Side-chain replacements in a nanobody directed at CWC22

The target was the pre-mRNA-splicing factor CWC22 homolog from Protostomia.

Target sequence: GLLCRSVIQAQAASPTFTHVYAGLVSVINTKFPQIGELMMRRLVIQFRRGFKRNDKALCLSTTRFLAHLVNQQVAHEVIALEILTLLLENPTDDSVEVSIGFLKESGQKLTEVSPRGINAIFERLRNILHEGMIDKRVQYMIEVMFAVRKDGFK

Starting nanobody, numbered sequentially along the chain: EVQLVESGGGLVQAGDSLRLSCTASGRLSSNYAIAWFRQAPGKEREFVSVINRLFETIDYADSVRGRFSISADSAKNTVYLQMNSLKPEDTAVYYCAVMQNYFRDKRYSESNYDHWGQGTQVTVSS

Predicted complex (target, then binder):
């Protein structure tokens, strides 16, 4: 309990070190998988709180950490796909932006481990572009993300 | 081993309500889901509703959307199906089932669920 809360708070205060905190959790998870599970669960709860409250900063922070946990295989990739589905099923400018940021961090790993899953996400993004219900700046971000995908998430 | 126990079935009249419970015990992953399926006599088992326990996201079959409501009690390891405005067509054995790692695109097929309850009979008379 206390360790997970402390690490989440440290990551939020120093987001440029998210990879380091995710690496720490990955090492702990090797010996104590129940702690990795608790960390993932707490991050999802914080994400849900941010999503419900339209708190973009909290959504960005939690998804950034979760993406690294997925990349380190502490969290199963289906967690990432569910987050993306949730963000994109009733899209807003903010939820699409959060999904783009999450894909920047997790997209390479998702392509490796769940090619059908990530393809479904990008098909959803294409439909959102076609519907034209979001701001043009965000539409451009989607178009850029398609280019990033084609370049292998480099 | 995971065990699922349904309760709350019974005989009611059309328009009545019933509340089903599904209690899970055993080792469950952080991202499991509980679904309800039903099987009417002579028919295939069909999807009714699902709740993912990690994200608490929910889905319903079109035939029950707006009438049925699925929920979970975090203090108890129990999922509920509130069935309102019941019709004779809702008569079936209702089963709860667990998917240990929830895959949204696999939610409708009974073959993707790892463990099943014994079922509870719901009968709706005219």
């Amino acid at each position: 309990g206390l360790l997970c809360r402390s690490v989440i708070q440290a990551q939020a205060a120093s987001p440029t070190f998210t990879h380091v905190y995710a690496g720490l959790v990955s090492v702990i998870n090797t010996k104590f998988p129940q702690i990795g599970e608790l960390m993932m669960r707490r991050l999802v709860i914080q994400f849900r709180r941010g999503f419900k409250r339209n708190d973009k900063a909290l959504c960005l922070s939690t998804t950034r950490f979760l993406a690294h946990l997925v990349n380190q295989q502490v969290a199963h990739e289906v967690i990432a796909l569910e987050i993306l589905t949730l963000l994109l099923e009733n899209p807003t400018d903010d939820s699409v932006e959060v999904s783009i940021g999450f894909l920047k961090e997790s997209g390479q790993k998702l392509t490796e481990v769940s090619p059908r899953g990530i393809n479904a996400i990008f098909e959803r993004l294409r439909n959102i572009l076609h519907e034209g219900m979001i701001d043009k700046r965000v539409q451009y971000m989607i178009e850029v993300m398609f280019a990033v995908r084609k370049d292998g998430f480099k | 081993e995971v065990q699922l126990v349904e309760s709350g079935g019974g005989l009611v009249q059309a328009g009545d309500s019933l509340r089903l419970s599904c209690t899970a015990s055993g080792r469950l992953s952080s991202n499991y889901a509980i679904a309800w399926f039903r099987q009417a006599p002579g028919k295939e088992r069909e999807f009714v509703s699902v709740i993912n326990r990690l994200f608490e996201t929910i889905d319903y079959a079109d035939s029950v959307r707006g009438r049925f409501s699925i929920s979970a009690d975090s203090a108890k390891n129990t999922v509920y199906l509130q069935m309102n405005s019941l019709k004779p067509e809702d008569t079936a054995v209702y089963y709860c089932a667990v998917m240990q790692n929830y895959f949204r695109d696999k939610r409708y097929s009974e073959s993707n669920y790892d463990h099943w309850g014994q079922g509870t009979q719901v009968t709706v008379s005219s």

All structures described here, and all gains, losses and neutral effects, were computational estimates rather than measurements.

(1) The first candidate carried serine in place of Asn31 in the nanobody's CDR1, and it was predicted to bind more tightly than the starting design. Both side chains lay against target Ile79, but new contacts appeared in CDR3, where binder Asn101 met target His76 and binder Phe103 reached target Leu81. The smaller residue may have let the loops settle more closely onto the target. Ser31 was carried forward.

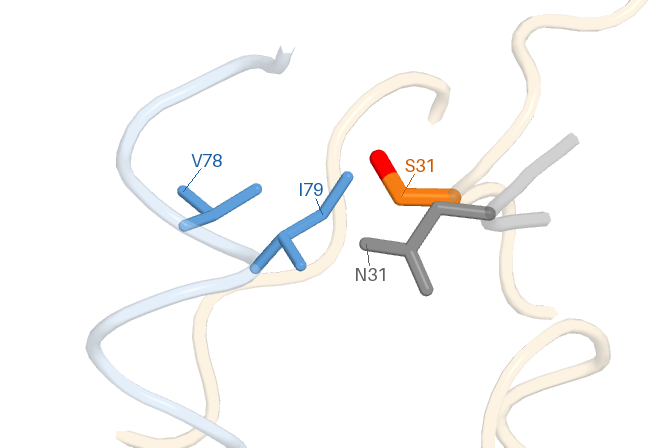
Serine in place of binder Asn31 near target Val78 and Ile79, with the old side chain gray, the new one orange and target residues blue. Dashes in these pictures mark polar contacts in a single prediction; the text goes by what most predictions agree on, which may be fewer bonds.

(2) When tyrosine in place of Glu56 (CDR2) and serine in place of Phe103 (CDR3) were introduced together, predicted binding fell far below that of the best design so far. Glu56 had formed a salt bridge with target Arg48, and Phe103 had rested against target Val78, Leu81 and Gly117. The candidate could not be placed reliably on the target, and this result alone did not apportion the loss between the replacements. The pair was discarded.

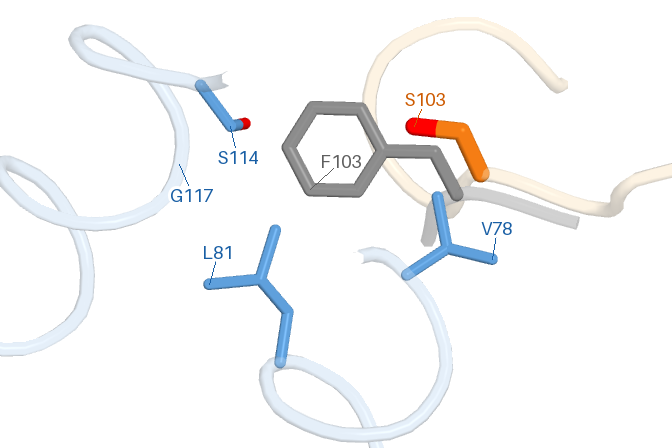
Serine in place of binder Phe103, with target Val78, Leu81, Ser114 and Gly117.

(3) Tyrosine in place of Glu56 alone, compared with the best design so far, gave worse predicted binding. The glutamate had both lain along target Arg48 and paired with its positive charge, whereas the neutral tyrosine only grazed it. This suggested that the site favored a complementary charge over aromatic bulk, and Glu56 was retained.

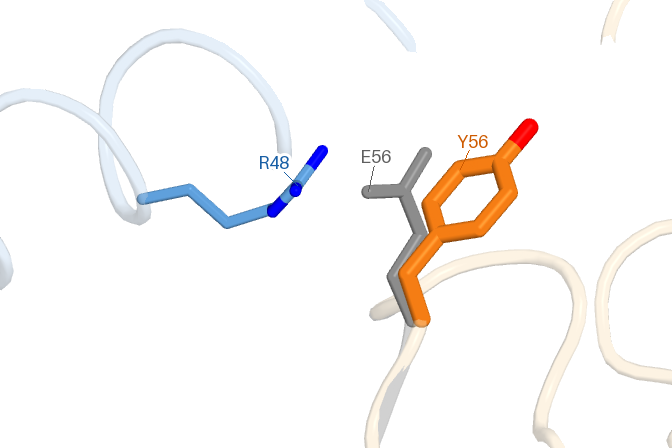
Tyrosine in place of binder Glu56, beside target Arg48.

(4) Threonine in place of Ile58 was evaluated, and the resulting nanobody was predicted to bind about as tightly as the best design so far. Although this position belongs to CDR2, neither residue made persistent contact with the target, which probably explained why a smaller, more polar side chain mattered little. The replacement was not adopted.

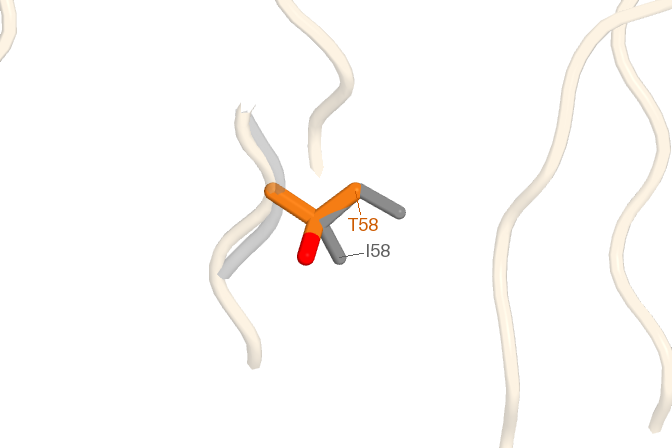
Threonine in place of binder Ile58, with no target residue near enough to be drawn.

(5) With methionine introduced in place of Ile34 in CDR1, computed binding was essentially unchanged from the best design so far. Neither side chain engaged the target in a sustained way. This position usually points into the core of an antibody domain, where one hydrophobic residue could plausibly stand in for another. Ile34 was kept.

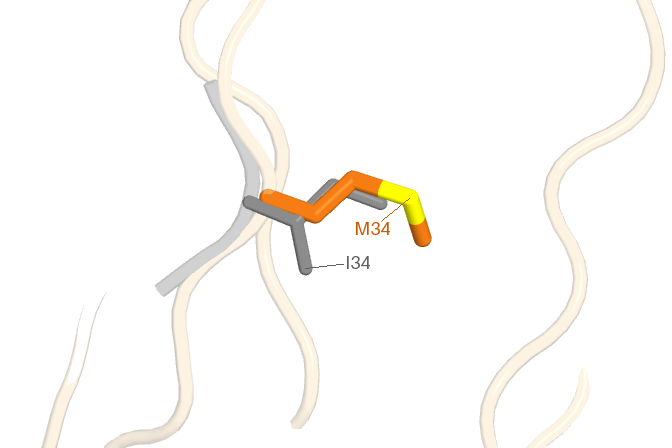
Methionine in place of binder Ile34, with no target residue close enough to appear.

(6) For tyrosine in place of Leu54 in CDR2, the binding prediction was far worse than for the best design so far. The leucine had nestled against a hydrophobic patch formed by target Met40, Val44 and Ile79. No dependable binding arrangement emerged with tyrosine, so its contacts could not be described. Its longer, rigid ring and polar hydroxyl may have been a poor match for that patch, and Leu54 stayed.

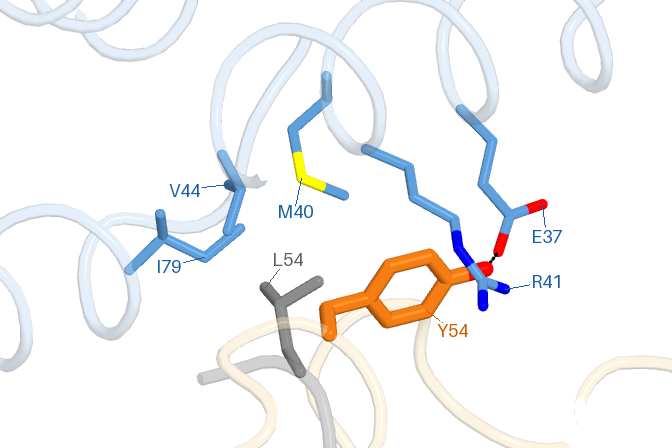
Tyrosine in place of binder Leu54, with target Glu37, Met40, Arg41, Val44 and Ile79.

(7) This candidate had serine in place of Phe103 as its only replacement, and it was a tighter predicted binder than the best design so far. The ring's contacts with target Val78, Leu81 and Gly117 gave way to a marginal touch on Val78, so the contacts did not explain the gain. Because serine helped on its own, the severe loss in candidate 2 appeared to depend on its pairing with Tyr56. Ser103 was carried forward alongside Ser31.

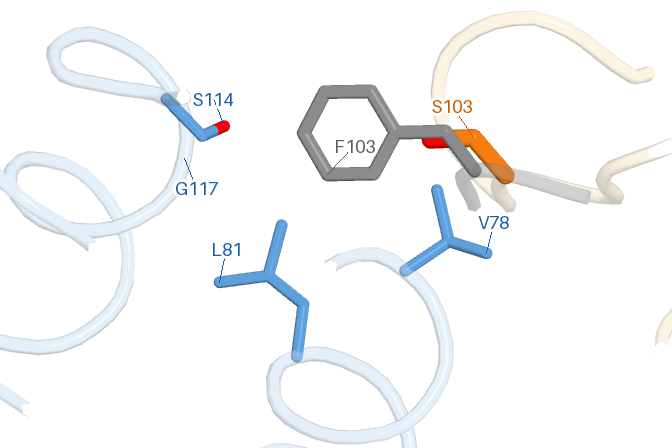
Serine in place of binder Phe103, shown near target Val78, Leu81, Ser114 and Gly117.

(8) Introducing arginine in place of Asn101 in CDR3 greatly impaired predicted binding relative to the best design so far. The asparagine had leaned on target His76. Arginine kept that contact, added a hydrogen bond to the histidine and reached target Val78, but binder Ser31 lost its contact with target Ile79. The long side chain may have made its local gains at the cost of displacing CDR1, and it was rejected.

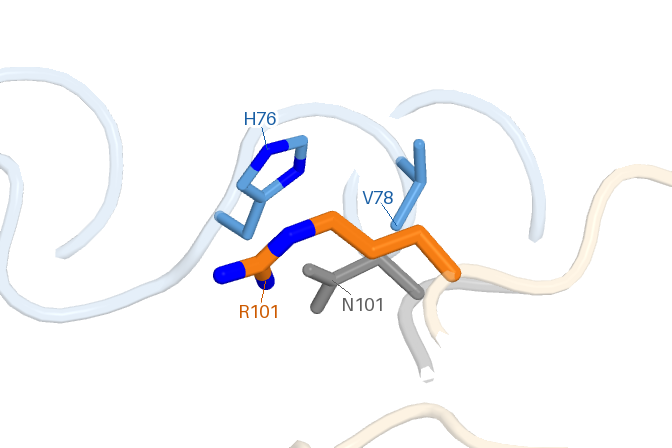
Arginine in place of binder Asn101, with target His76 and Val78.

(9) Asparagine in place of Ser31, a return to the starting residue, gave worse predicted binding than the best design so far. Either residue touched target Ile79, and the reversal even gave binder Ser30 a hydrogen bond to target Glu37, so the contacts offered no clear cause. The result nevertheless agreed with candidate 1: serine was preferred to asparagine whether binder position 103 held phenylalanine or serine. Ser31 was retained.

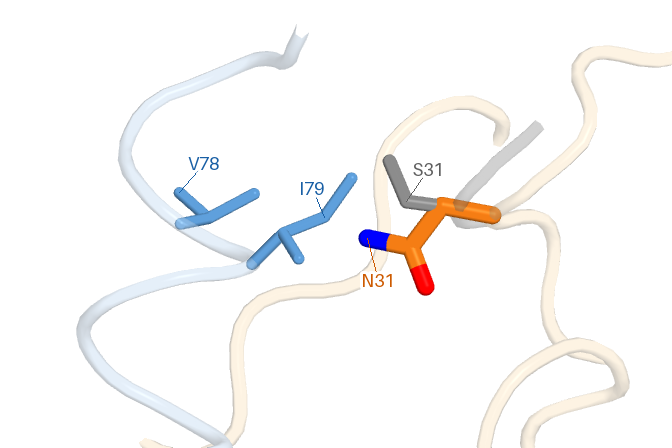
Asparagine in place of binder Ser31, with target Val78 and Ile79.

(10) Aspartate in place of Asn101 and tyrosine in place of Lys106, both in CDR3, were evaluated together, and the nanobody was predicted to bind more loosely than the best design so far. Aspartate preserved the contact with target His76. The lysine had had no lasting partner on the target, and tyrosine only brushed target Arg116. Both replacements made the loop's net charge more negative, but the contacts did not account for the loss and neither could be singled out. Both were dropped.

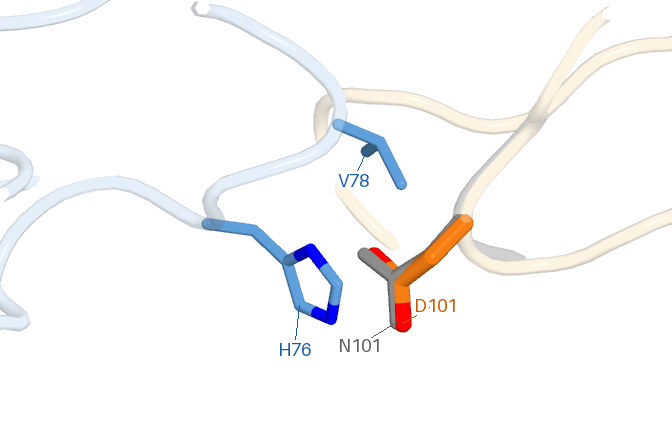
Aspartate in place of binder Asn101, with target His76 and Val78.

(11) When lysine was put in place of Tyr102 in CDR3, modelled binding dropped sharply from that of the best design so far. The tyrosine had made only glancing contact with target Val78, yet the lysine candidate could not be positioned with any certainty. So slight a contact did not explain so large an effect, and the ring may instead have supported the shape of the loop. Tyr102 was kept.

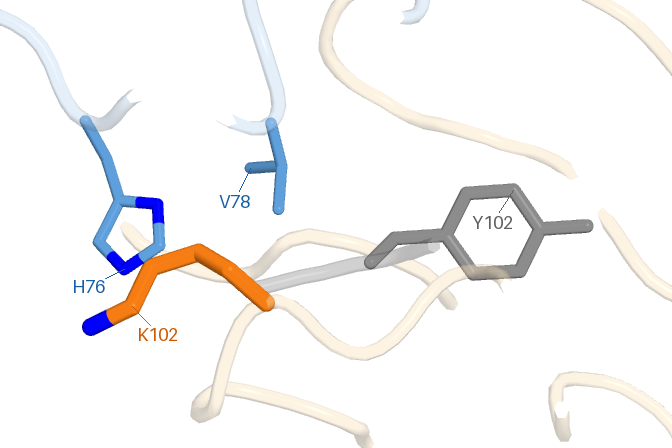
Lysine in place of binder Tyr102, with the candidate superimposed on the earlier design's pose beside target His76 and Val78.

(12) Threonine in place of Ser31 (CDR1) with methionine in place of Arg53 (CDR2), set against the best design so far, gave better predicted binding. Threonine, with its extra methyl group, touched target Val78 as well as Ile79, and binder Thr57 gained close contact with target Glu82. Position 53 had no consistent target contact before or after. Broader coverage of the hydrophobic pair was a plausible contribution, but an indirect effect of removing the arginine could not be separated from it. Both replacements were carried forward.

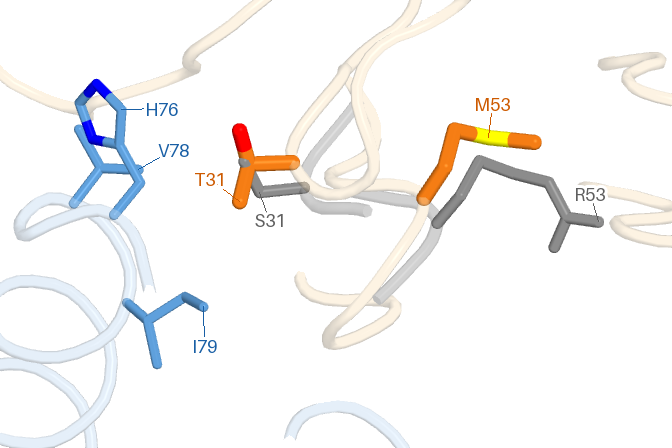
Threonine in place of binder Ser31 and methionine in place of binder Arg53, with target His76, Val78 and Ile79.

(13) The candidate bearing tyrosine in place of Arg104 in CDR3 was a looser predicted binder than the best design so far. Arginine had formed salt bridges with target Glu82 and Glu89 while lying across target Thr85. Tyrosine kept only the Thr85 contact, and binder Thr57 no longer pressed against target Glu82. A neutral ring apparently could not substitute for a positive charge on this acidic stretch of helix, and Arg104 remained.

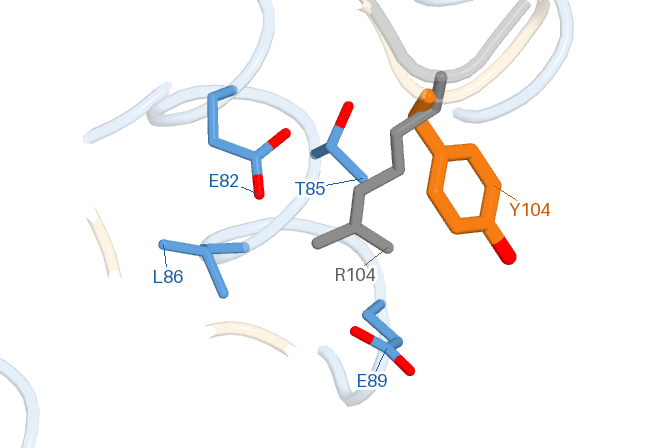
Tyrosine in place of binder Arg104, with target Glu82, Thr85, Leu86 and Glu89.

(14) With leucine introduced in place of Phe55 in CDR2, predicted binding was much weaker than for the best design so far. Phenylalanine had sat among target Val44, Arg48, Ile79, Glu82, Ile83 and Leu86, with a backbone hydrogen bond to Arg48. Leucine reached only Glu82 and Ile83. The surroundings of target Glu82 also rearranged: it lost its hydrogen bond and close contact with binder Thr57 and its salt bridge with binder Arg104, gaining instead a contact with binder Tyr102 and a backbone hydrogen bond with Arg104. The smaller side chain probably underfilled the site and unsettled its polar neighbors. Phe55 was retained.

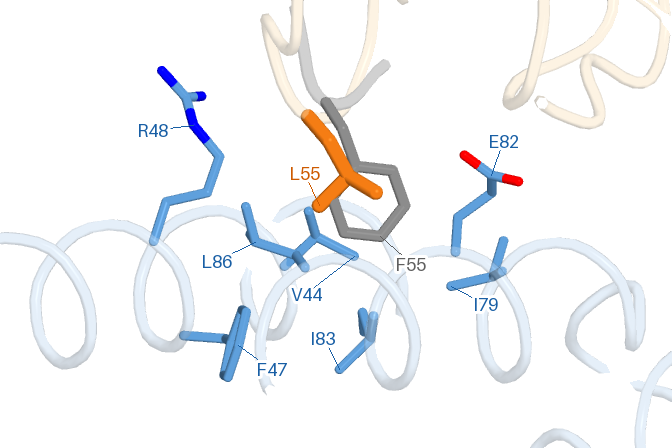
Leucine in place of binder Phe55, with target Val44, Phe47, Arg48, Ile79, Glu82, Ile83 and Leu86.

(15) For glutamine in place of Thr31, computed binding was better than for the best design so far. Glutamine maintained the contacts with target Val78 and Ile79 and added a hydrogen bond to the Val78 backbone. Binder Ser30 exchanged a simple contact with target Glu37 for a hydrogen bond, and binder Phe55 extended to target Phe47. Since asparagine had fared worse than serine here, an amide alone seemed insufficient, and glutamine's extra methylene probably supplied the reach to the backbone. Gln31 was carried forward.

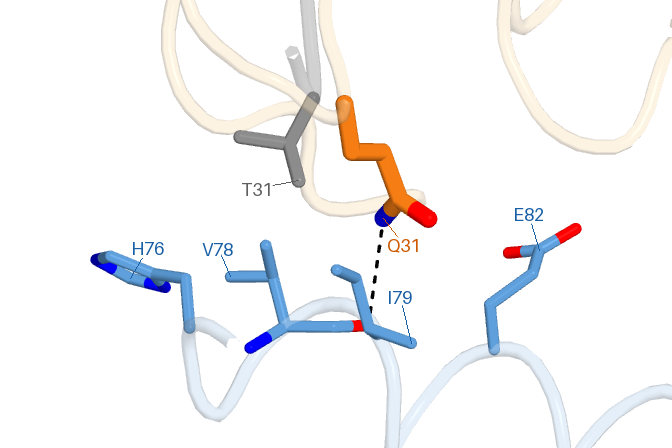
Glutamine in place of binder Thr31, with target His76, Val78, Ile79 and Glu82.

(16) Histidine in place of Phe55 was evaluated, and the resulting nanobody was expected to bind far more loosely than the best design so far. It adopted a different pose, in which histidine lay against target Leu129, Glu143 and Phe146 and made a backbone hydrogen bond with target Arg126. None of the phenylalanine's contacts survived. The smaller, more polar ring presumably suited the largely hydrophobic original site poorly, and the replacement was rejected.

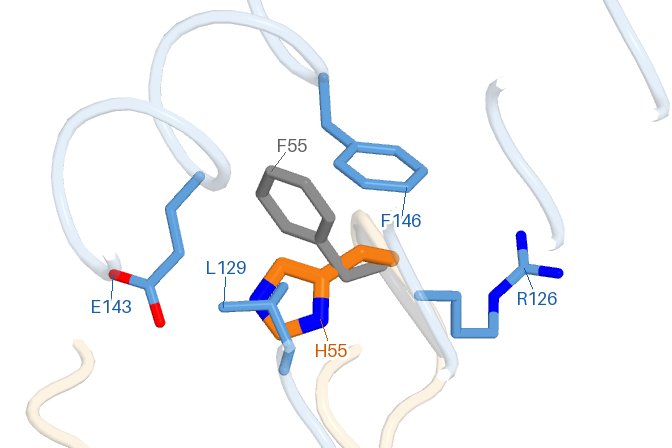
Histidine in place of binder Phe55, with the earlier binder superimposed on the new pose near target Arg126, Leu129, Glu143 and Phe146.

(17) Introducing glycine in place of Arg104 impaired predicted binding relative to the best design so far. The salt bridges to target Glu82 and Glu89 and the contact with target Thr85 disappeared, and glycine found no stable partner. Binder Ser30 gained a backbone hydrogen bond with target Arg41, and binder Asn52 a hydrogen bond to target Glu82, but these did not compensate. As with tyrosine at this position, loss of the charge pairing was the likely cause. Arg104 was kept.

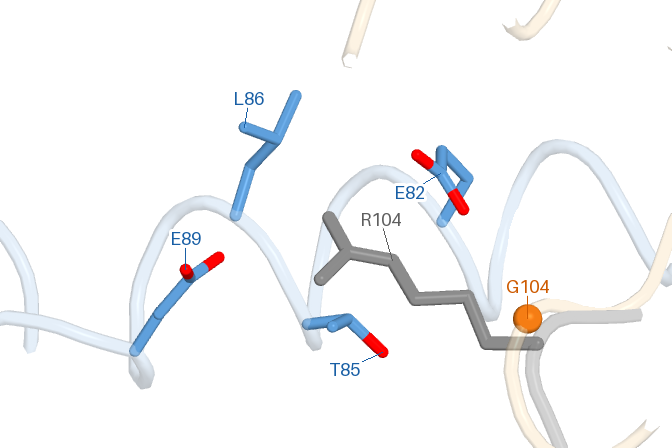
Glycine in place of binder Arg104, with target Glu82, Thr85, Leu86 and Glu89.

The best design overall was candidate 15, which differed from the start by glutamine in place of Asn31, methionine in place of Arg53 and serine in place of Phe103. It was predicted to bind far better than the starting nanobody, and its interface was modelled with confidence.

Final sequence: EVQLVESGGGLVQAGDSLRLSCTASGRLSSQYAIAWFRQAPGKEREFVSVINMLFETIDYADSVRGRFSISADSAKNTVYLQMNSLKPEDTAVYYCAVMQNYSRDKRYSESNYDHWGQGTQVTVSS

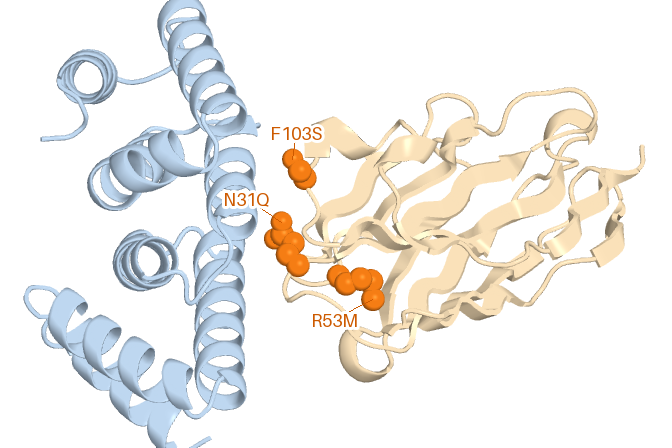
The whole final complex, with the target pale blue, the binder pale orange and the side chains that differ from the start as orange spheres.

Taken together, the predictions favored a hydrophobic center in CDR2 flanked by complementary charges. Binder Leu54 covered target Met40, Arg41, Val44 and Ile79, while binder Phe55 filled the adjoining site between the helices bearing target Val44 and Ile83. Around them, the preferred residues were an acidic Glu56 facing target Arg48 and a basic Arg104 spanning target Glu82 and Glu89. At binder position 31, glutamine did best, covering target Val78 and Ile79 while hydrogen bonding to the backbone. Binder Ser30 and Thr57 supplied hydrogen bonds to target Glu37 and Glu82, respectively, although neither was varied, and the contribution of binder Met53 was never isolated.

In CDR3, the predictions also favored serine over phenylalanine at position 103, and keeping Asn101 beside target His76 with Tyr102 next to it. They argued against tyrosine at binder position 54, a smaller or more polar residue at 55, removal of the charge at 56 or 104, and a long basic side chain at 101 or 102.